# Designing an antibody Fv against a Burkholderiales cupin domain protein

The target, a cupin domain protein from Burkholderiales: MTPEYKIQFEQMEWVEVGDGMRFKRFQQDELQLRLVEWDKAMVHPNWCLKGHIGYMVEGEVEIDIAGKVFNYKKGDVFVLPDGEAHKHRPKVLTEKAQFFAVEKVS

The starting Fv, numbered sequentially along each chain: VH: EVQLLESGGGLVQPGGSLRLSCAASGFTFSNHDMSWVRQAPGKGLEWVSAIKIDGITTYYADSVKGRFTISRDNSKNTLYLQMNSLRDEDTAVYYCAKDEYLKSRFTLLDWGQGTLVTVSS VL: DIQMTQSPSSLSASVGDRVTITCQASQDIDNDLNWYQQRPGKAPKLLIFEVSFRLTGVPSRFSGSGSGTDFTFTISSLQPEDIATYYCQQNKEYPWTFGQGTKLEIK

This is the structural model for those sequences.
């Protein structure tokens, strides 16, 4: 029951999802860590209701949060709670965008 | 390359037991939830069971609760399904599947080729 | 449990035709809807996840749409290699459930 204290994303393979999305994922207990990369081919037509906390590593995205639009660039943090009140849709503004996320999964 | 290799299928009488195994390779087994899905001859797909990475949290379809037990051994990269009190309606090809977090949900991404379980008198 | 009802149960179409398959959930499943292809004698293969996202390598003629309880899977121009049974599946909550399948044949 010794947790991993150091996660080396560079030693992991990308999971290619398609449509401008790929990621690296590590899960320990109910938390997962993801390094996520999108490009402009990524189109997100539906609202996402799952909460995320993430740090922009590169590029710029626009996130529509329940009708209010926010821009996020390198160094910015997005904090999105679970639920309909915080539903969100992202849009990639640069050729690529990359972020690190911590998410609760069960 | 992800590989999932099921084994342990065969012919068994009603009321009997079988244990299925799924040997996994090509990915970090301990980082993925796993599922069993079955398909009766000529019929559709039925999700049977899932086990989380902790090896403790499990879920079952109502049709198998109390009779089937899913388990995993992360040190051996192996998923198991213990099937007890088998019935005619349990006759199916049993697939091992790797759950993958694709965008915002775990999804049945990689599948084995299946192992046939036949329950007949 | 969430029931998934697929329509039609089977269909026959010509190469080049537009094919539409519908899937209805017994309750709201948000966007937690996936589509699988199963060719004869093979294991199922994920094509589309979260309603509309194609997995890497899935041809652009395959698409999905919908939300809530009503979902549609479309093949814009049917090809001979598309002979298969297609399944929708919800992953909003356990137990995960599939539609009964749509068997697609080429005339």
């Amino acid at each position: 029951m010794t947790p991993e204290y150091k996660i080396q994303f560079e030693q992991m393979e990308w999971v290619e999802v398609g449509d401008g999305m790929r990621f690296k994922r590590f899960q320990q207990d109910e938390l997962q860590l993801r390094l996520v990369e999108w490009d402009k081919a990524m189109v997100h037509p539906n609202w996402c209701l799952k909460g995320h906390i993430g740090y922009m590593v590169e590029g710029e995205v626009e996130i529509d949060i329940a009708g209010k639009v926010f821009n996020y660039k390198k160094g910015d943090v997005f904090v999105l709670p679970d639920g309909e009140a915080h539903k969100h849709r992202p849009k990639v503004l640069t050729e690529k965008a990359q972020f690190f996320a911590v998410e609760k999964v069960s | 390359e992800v590989q999932l290799l099921e084994s342990g299928g065969g012919l068994v009488q009603p009321g009997g037991s079988l244990r299925l195994s799924c040997a996994a390779s090509g990915f970090t087994f301990s980082n993925h939830d796993m599922s069993w899905v079955r398909q009766a001859p000529g019929k559709g797909l039925e999700w049977v069971s899932a086990i989380k990475i902790d090896g403790i949290t499990t879920y079952y379809a109502d049709s198998v609760k109390g009779r089937f037990t899913i388990s995993r051994d992360n040190s051996k990269n192996t998923l198991y399904l213990q099937m007890n009190s088998l019935r005619d309606e349990d006759t199916a090809v049993y697939y091992c599947a790797k759950d993958e977090y694709l965008k915002s949900r775990f999804t049945l991404l990689d599948w084995g080729q299946g192992t046939l379980v036949t329950v007949s008198s | 449990d969430i029931q998934m009802t697929q329509s039609p149960s089977s269909l026959s179409a010509s190469v080049g035709d537009r094919v539409t398959i519908t899937c209805q959930a017994s309750q709201d499943i948000d966007n937690d809807l996936n589509w699988y292809q199963q060719r004869p004698g093979k294991a199922p293969k994920l094509l589309i996840f979260e309603v509309s996202f194609r997995l890497t390598g899935v041809p652009s003629r395959f698409s999905g749409s919908g939300s809530g309880t009503d979902f549609t899977f479309t093949i814009s121009s049917l090809q001979p290699e598309d002979i298969a049974t297609y399944y929708c599946q919800q992953n909003k909550e356990y137990p995960w459930t599939f539609g009964q399948g749509t068997k697609l044949e080429i005339k």

All structures and binding effects here were computed rather than measured, and may be mistaken.

## Light Arg54 to His

After light Arg54 in CDR-L2 was changed to His, the predicted affinity was higher. Arginine had formed a salt bridge and a backbone hydrogen bond with the target's loop residue Asp19. Histidine kept the backbone bond, hydrogen-bonded through its side chain and lay against the aspartate, suggesting that close fit mattered more than charge. This design became the current lead.

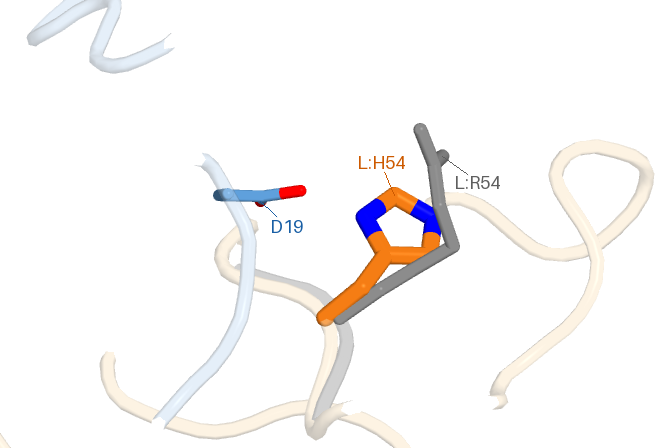
Light Arg54 to His beside Asp19, with the old side chain gray, the new one orange and target residues blue. In every panel, a dashed line is a polar contact in that particular model; only those that persist from model to model count as bonds in the text.

## Light Ser52 to Phe

Light Ser52 to Phe was predicted to benefit binding and was carried forward. This CDR-L2 serine had only grazed the target's Asp19, Pro45 and Asn46, whereas phenylalanine rested against the latter two. Aromatic rings stack well on proline, which may have outweighed the packing lost by heavy Lys103 and light Asn31.

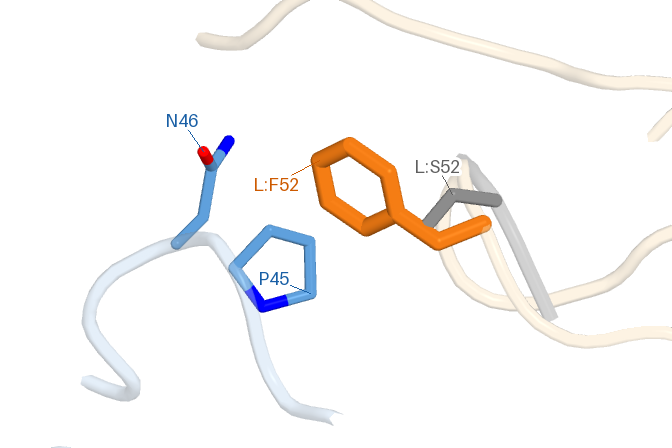
Light Ser52 to Phe with the target's Pro45 and Asn46.

## Heavy Leu102 to Asp and light Leu55 to Lys

The variant with heavy Leu102 to Asp and light Leu55 to Lys was predicted to bind far worse than the current lead. Leu102 in CDR-H3 had touched the target's Val17, while Leu55 in CDR-L2 brushed Val17 and Gly18. The variant could not be placed reliably on the target. Either new charge may have been unwelcome beside the nonpolar valine.

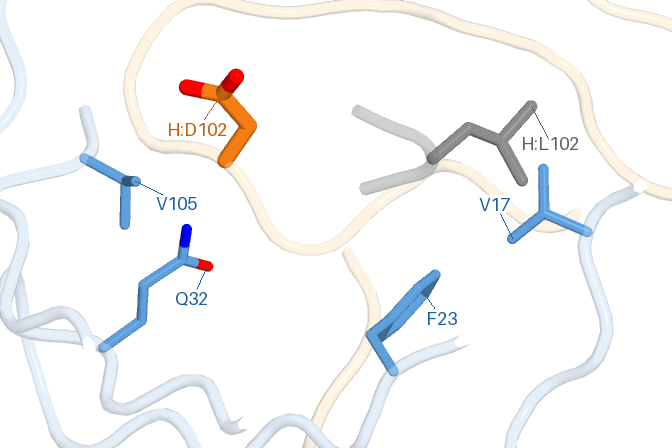
Heavy Leu102 to Asp, laid onto the earlier design's pose, with the target's Val17, Phe23, Gln32 and Val105.

## Light Leu55 to Ile

The light Leu55 to Ile variant roughly kept its predicted affinity. Both hydrophobic side chains only skimmed the target's Val17 and Gly18, so moving the branch point apparently offered little. The current lead retained leucine.

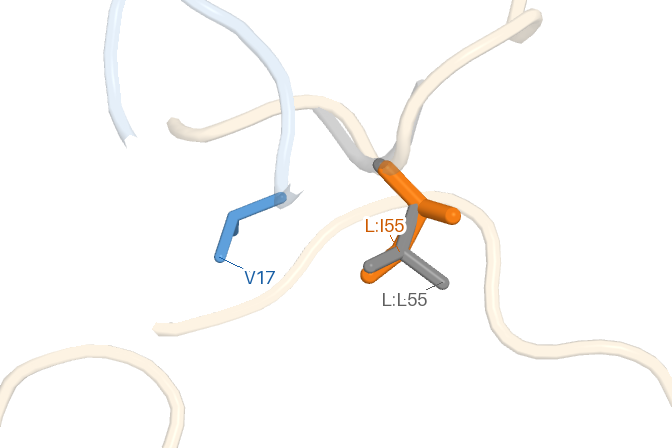
Light Leu55 to Ile near the target's Val17.

## Heavy Asn31 to Arg and light Leu55 to Gln

After heavy Asn31 to Arg and light Leu55 to Gln, the computed affinity was far lower. Asn31 in CDR-H1 had hydrogen-bonded to the target's backbone at Arg25 and Gln27 and touched Phe26. No dependable binding geometry emerged for the variant. A long cation may fit poorly where a short amide met the strand, although a polar residue at light 55 could also have hurt.

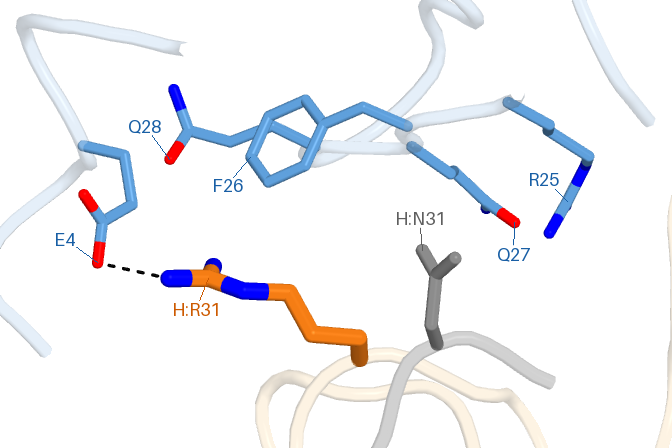
Heavy Asn31 to Arg with the target's Glu4, Arg25, Phe26, Gln27 and Gln28.

## Heavy Tyr101 to Ile and heavy Ser104 to Thr

Together, the CDR-H3 mutations heavy Tyr101 to Ile and Ser104 to Thr were predicted to be highly detrimental. Tyrosine had lain against the target's Arg25, Gln32 and Arg34, while isoleucine reached Gln32 and Val105. Threonine preserved serine's contact with the target's Lys50. Aromatic faces suit arginine, making the lost ring a plausible cause, though it was not tested alone.

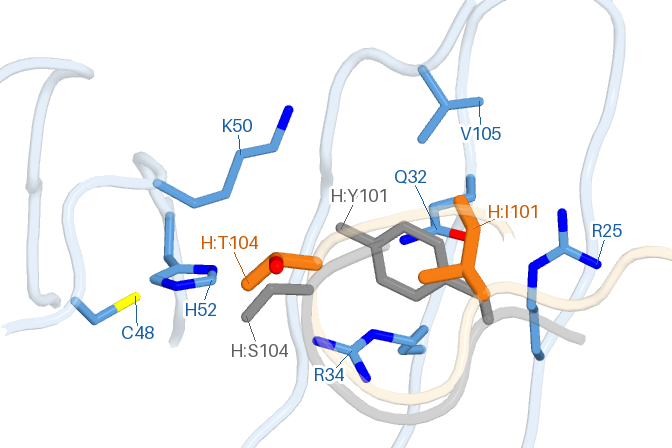
Heavy Tyr101 to Ile and Ser104 to Thr with target residues including Arg25, Gln32, Arg34 and Lys50.

## Light Phe52 to Lys and light Phe53 to Asp

The design with light Phe52 to Lys and Phe53 to Asp was expected to bind far worse. Lysine still touched the target's Pro45 but lost Asn46. Aspartate also reached Pro45, but gave up phenylalanine's contacts with the target's Met21 and His44 and brought a negative charge close to Asp19. Lost aromatic packing and repulsion could both have contributed.

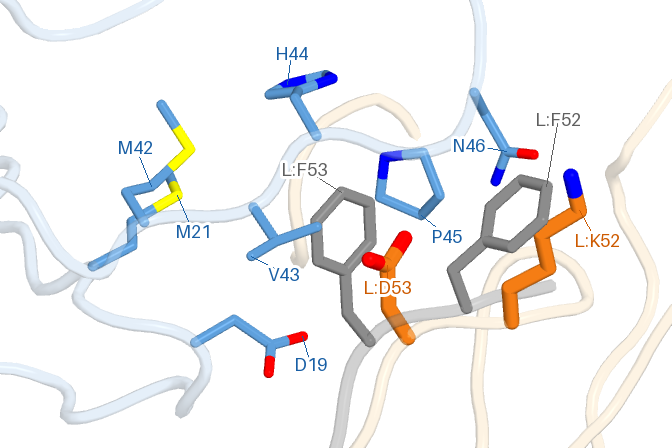
Light Phe52 to Lys and Phe53 to Asp with target residues including Asp19, Met21, His44, Pro45 and Asn46.

## Light Phe52 to Ala and light His54 to Arg

The variant with light Phe52 to Ala and His54 to Arg lost predicted affinity. Alanine hardly reached the target's Pro45 and Asn46, and arginine replaced histidine's hydrogen bonds and packing at the target's Asp19 with a salt bridge. This agreed with the earlier single mutations, so the current lead kept Phe52 and His54.

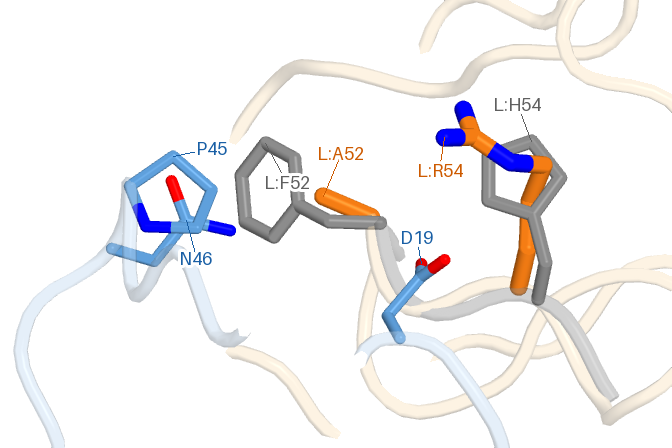
Light Phe52 to Ala and His54 to Arg with the target's Asp19, Pro45 and Asn46.

## Heavy Ile53 to Met and heavy Lys103 to Leu

After heavy Ile53 to Met and Lys103 to Leu, the modelled affinity fell sharply. Methionine in CDR-H2 maintained isoleucine's contact with the target's Gln27. Lysine in CDR-H3 had touched the target's Met21 and hydrogen-bonded to His44, but leucine made only glancing contact. Its shorter reach and lack of a polar tip were the likelier, though unproven, explanation.

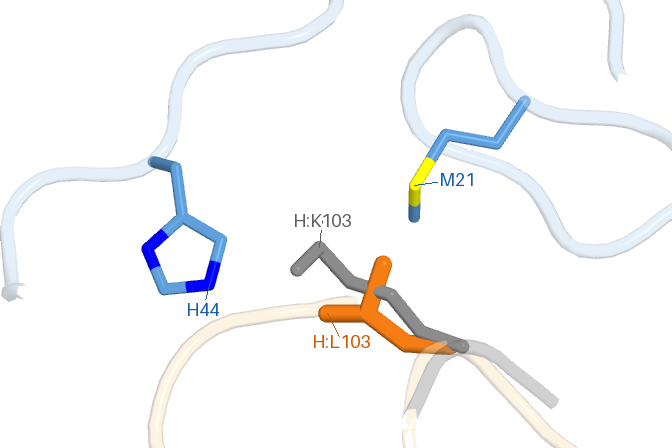
Heavy Lys103 to Leu with the target's Met21 and His44.

## Heavy Glu100 to Tyr and heavy Lys103 to Arg

Heavy Glu100 to Tyr with Lys103 to Arg was predicted to harm binding greatly. Tyrosine in CDR-H3 kept glutamate's contact with the target's Phe23 and added Val15, but forfeited the salt bridge to Arg25. Arginine still touched the target's Met21 without bonding to His44, and heavy Asn31 lost hydrogen bonds to the target's backbone. The added packing apparently could not repay these polar losses.

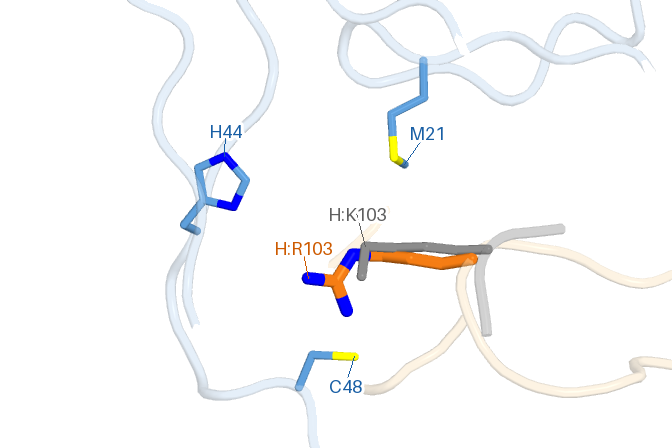
Heavy Lys103 to Arg with the target's Met21, His44 and Cys48.

## Heavy Ser104 to Lys

The heavy Ser104 to Lys variant was computed to bind far worse. Serine had sat against the target's Lys50, whereas lysine found no stable partner. Heavy Tyr101 also lost the target's Arg34, and heavy Leu102 shifted from Val17 to Phe23. A long positive side chain beside Lys50 may have unsettled CDR-H3.

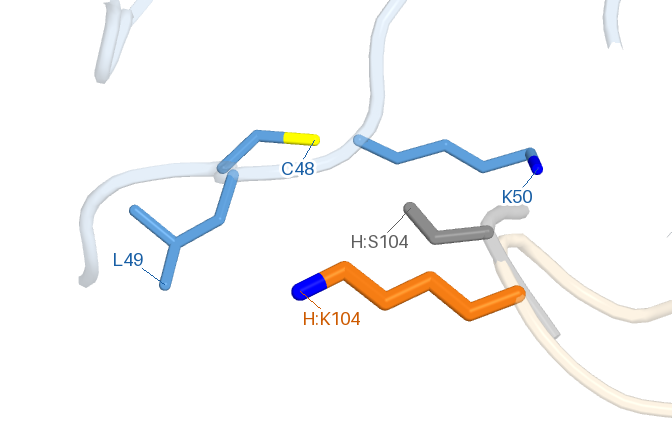
Heavy Ser104 to Lys with the target's Cys48, Leu49 and Lys50.

## Heavy Glu100 to Gly

The heavy Glu100 to Gly variant lost a great deal of predicted affinity, and its placement on the target became uncertain. Glycine removed the side chain that had touched the target's Phe23 and paired with Arg25, and may also have loosened the loop. Together with the tyrosine variant, this suggested that the salt bridge was an anchor.

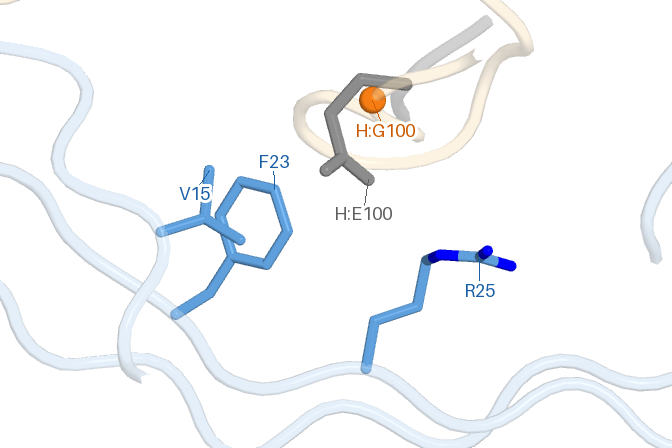
Heavy Glu100 to Gly with the target's Val15, Phe23 and Arg25.

## Light Phe49 to Asn

After light Phe49 to Asn, the expected affinity was much lower. Although a framework residue, phenylalanine had covered the target's Val17 and Met21. Asparagine made no lasting contact, probably because it was too small and polar for that hydrophobic patch. The current lead kept phenylalanine.

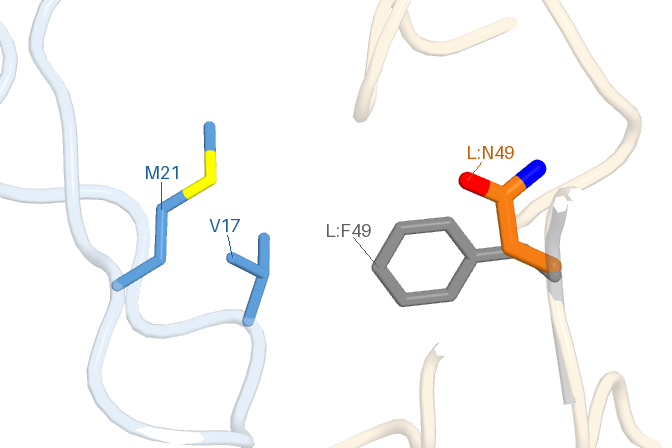
Light Phe49 to Asn with the target's Val17 and Met21.

## Heavy Asp99 to Leu and heavy Lys103 to Tyr

Heavy Asp99 to Leu with Lys103 to Tyr was predicted to favor binding, and this design became the current lead. Tyrosine gave up lysine's hydrogen bond to the target's His44 but nestled against Met21, His44 and Cys48. Light Glu50 now bonded to His44, and the backbone of heavy Ser104 to the target's Lys50.

The broad ring plausibly filled this site better. Neither residue at heavy 99 in CDR-H3 had steady target contact, but leucine might have shaped the loop, so the credit could not be divided.

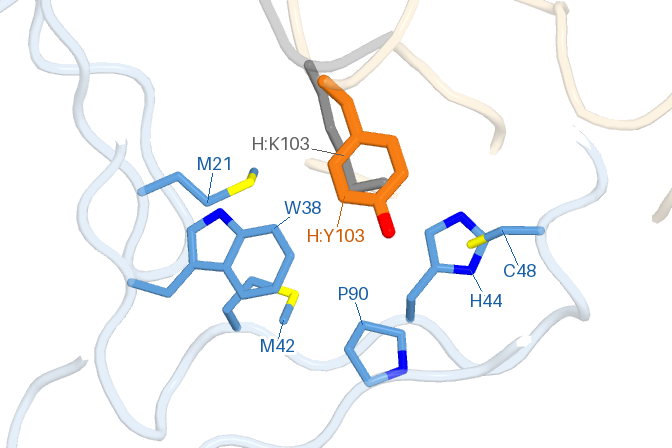
Heavy Lys103 to Tyr with target residues including Met21, His44 and Cys48.

## Heavy Asn31 to Lys and heavy Tyr103 to Leu

The design with heavy Asn31 to Lys and Tyr103 to Leu was predicted to bind far worse, and neither mutation was kept. Lys31 retained its backbone hydrogen bond to the target's Arg25 but lost asparagine's bonds to the backbone of Arg25 and Gln27. Leucine again made only marginal contact with the target's Met21 and His44, and missed Cys48. Either loss could have been responsible.

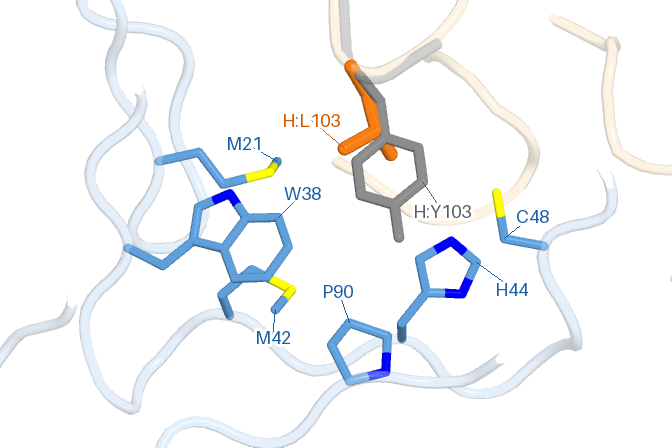
Heavy Tyr103 to Leu with target residues including Met21, His44 and Cys48.

## The resulting Fv

The best design combined light Ser52 to Phe and Arg54 to His with heavy Asp99 to Leu and Lys103 to Tyr. It was predicted to bind far better than the starting Fv, through a confidently modelled interface.

Its sequence: VH: EVQLLESGGGLVQPGGSLRLSCAASGFTFSNHDMSWVRQAPGKGLEWVSAIKIDGITTYYADSVKGRFTISRDNSKNTLYLQMNSLRDEDTAVYYCAKLEYLYSRFTLLDWGQGTLVTVSS VL: DIQMTQSPSSLSASVGDRVTITCQASQDIDNDLNWYQQRPGKAPKLLIFEVFFHLTGVPSRFSGSGSGTDFTFTISSLQPEDIATYYCQQNKEYPWTFGQGTKLEIK

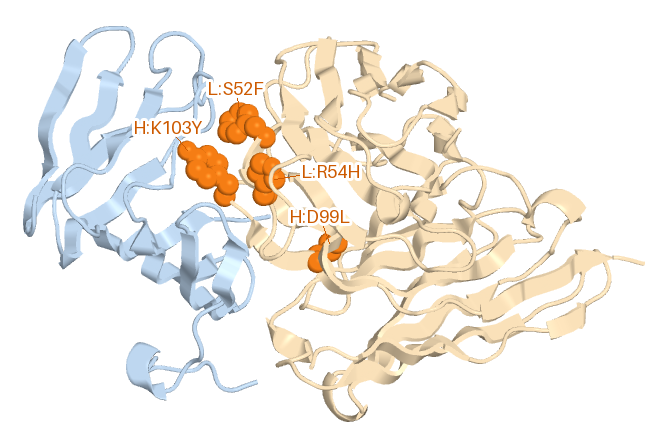
The final complex, with the target pale blue, the binder pale orange and side chains that differ from the start as orange spheres.

## What the target wants from a binder

The predictions favored aromatic coverage of the target's nonpolar patches and adjoining loop: light Phe49 on Val17 and Met21, light Phe52 on Pro45 and Asn46, and light Phe53 and heavy Tyr103 around Met21 and His44. At the target's Asp19, they preferred a close-fitting histidine at light 54 to arginine. Light Thr56 and light Asn31 supplied hydrogen bonds around the target's Val17 and Asn46, respectively, but were never varied.

Near the target's Arg25, the predictions favored an acid at heavy 100, a ring at heavy 101 and a short amide at heavy 31. They also supported hydrophobic residues at heavy 102 and light 55, and a small one at heavy 104. Light Phe49, Phe52 and His54 and heavy Glu100 and Ser104 had single-mutation evidence, while the other preferences rested on paired changes.

The predictions disfavored removing the aromatic rings or the Arg25 salt bridge. They also argued against placing charges beside the target's Val17, an acid beside Asp19, or a lysine beside Lys50.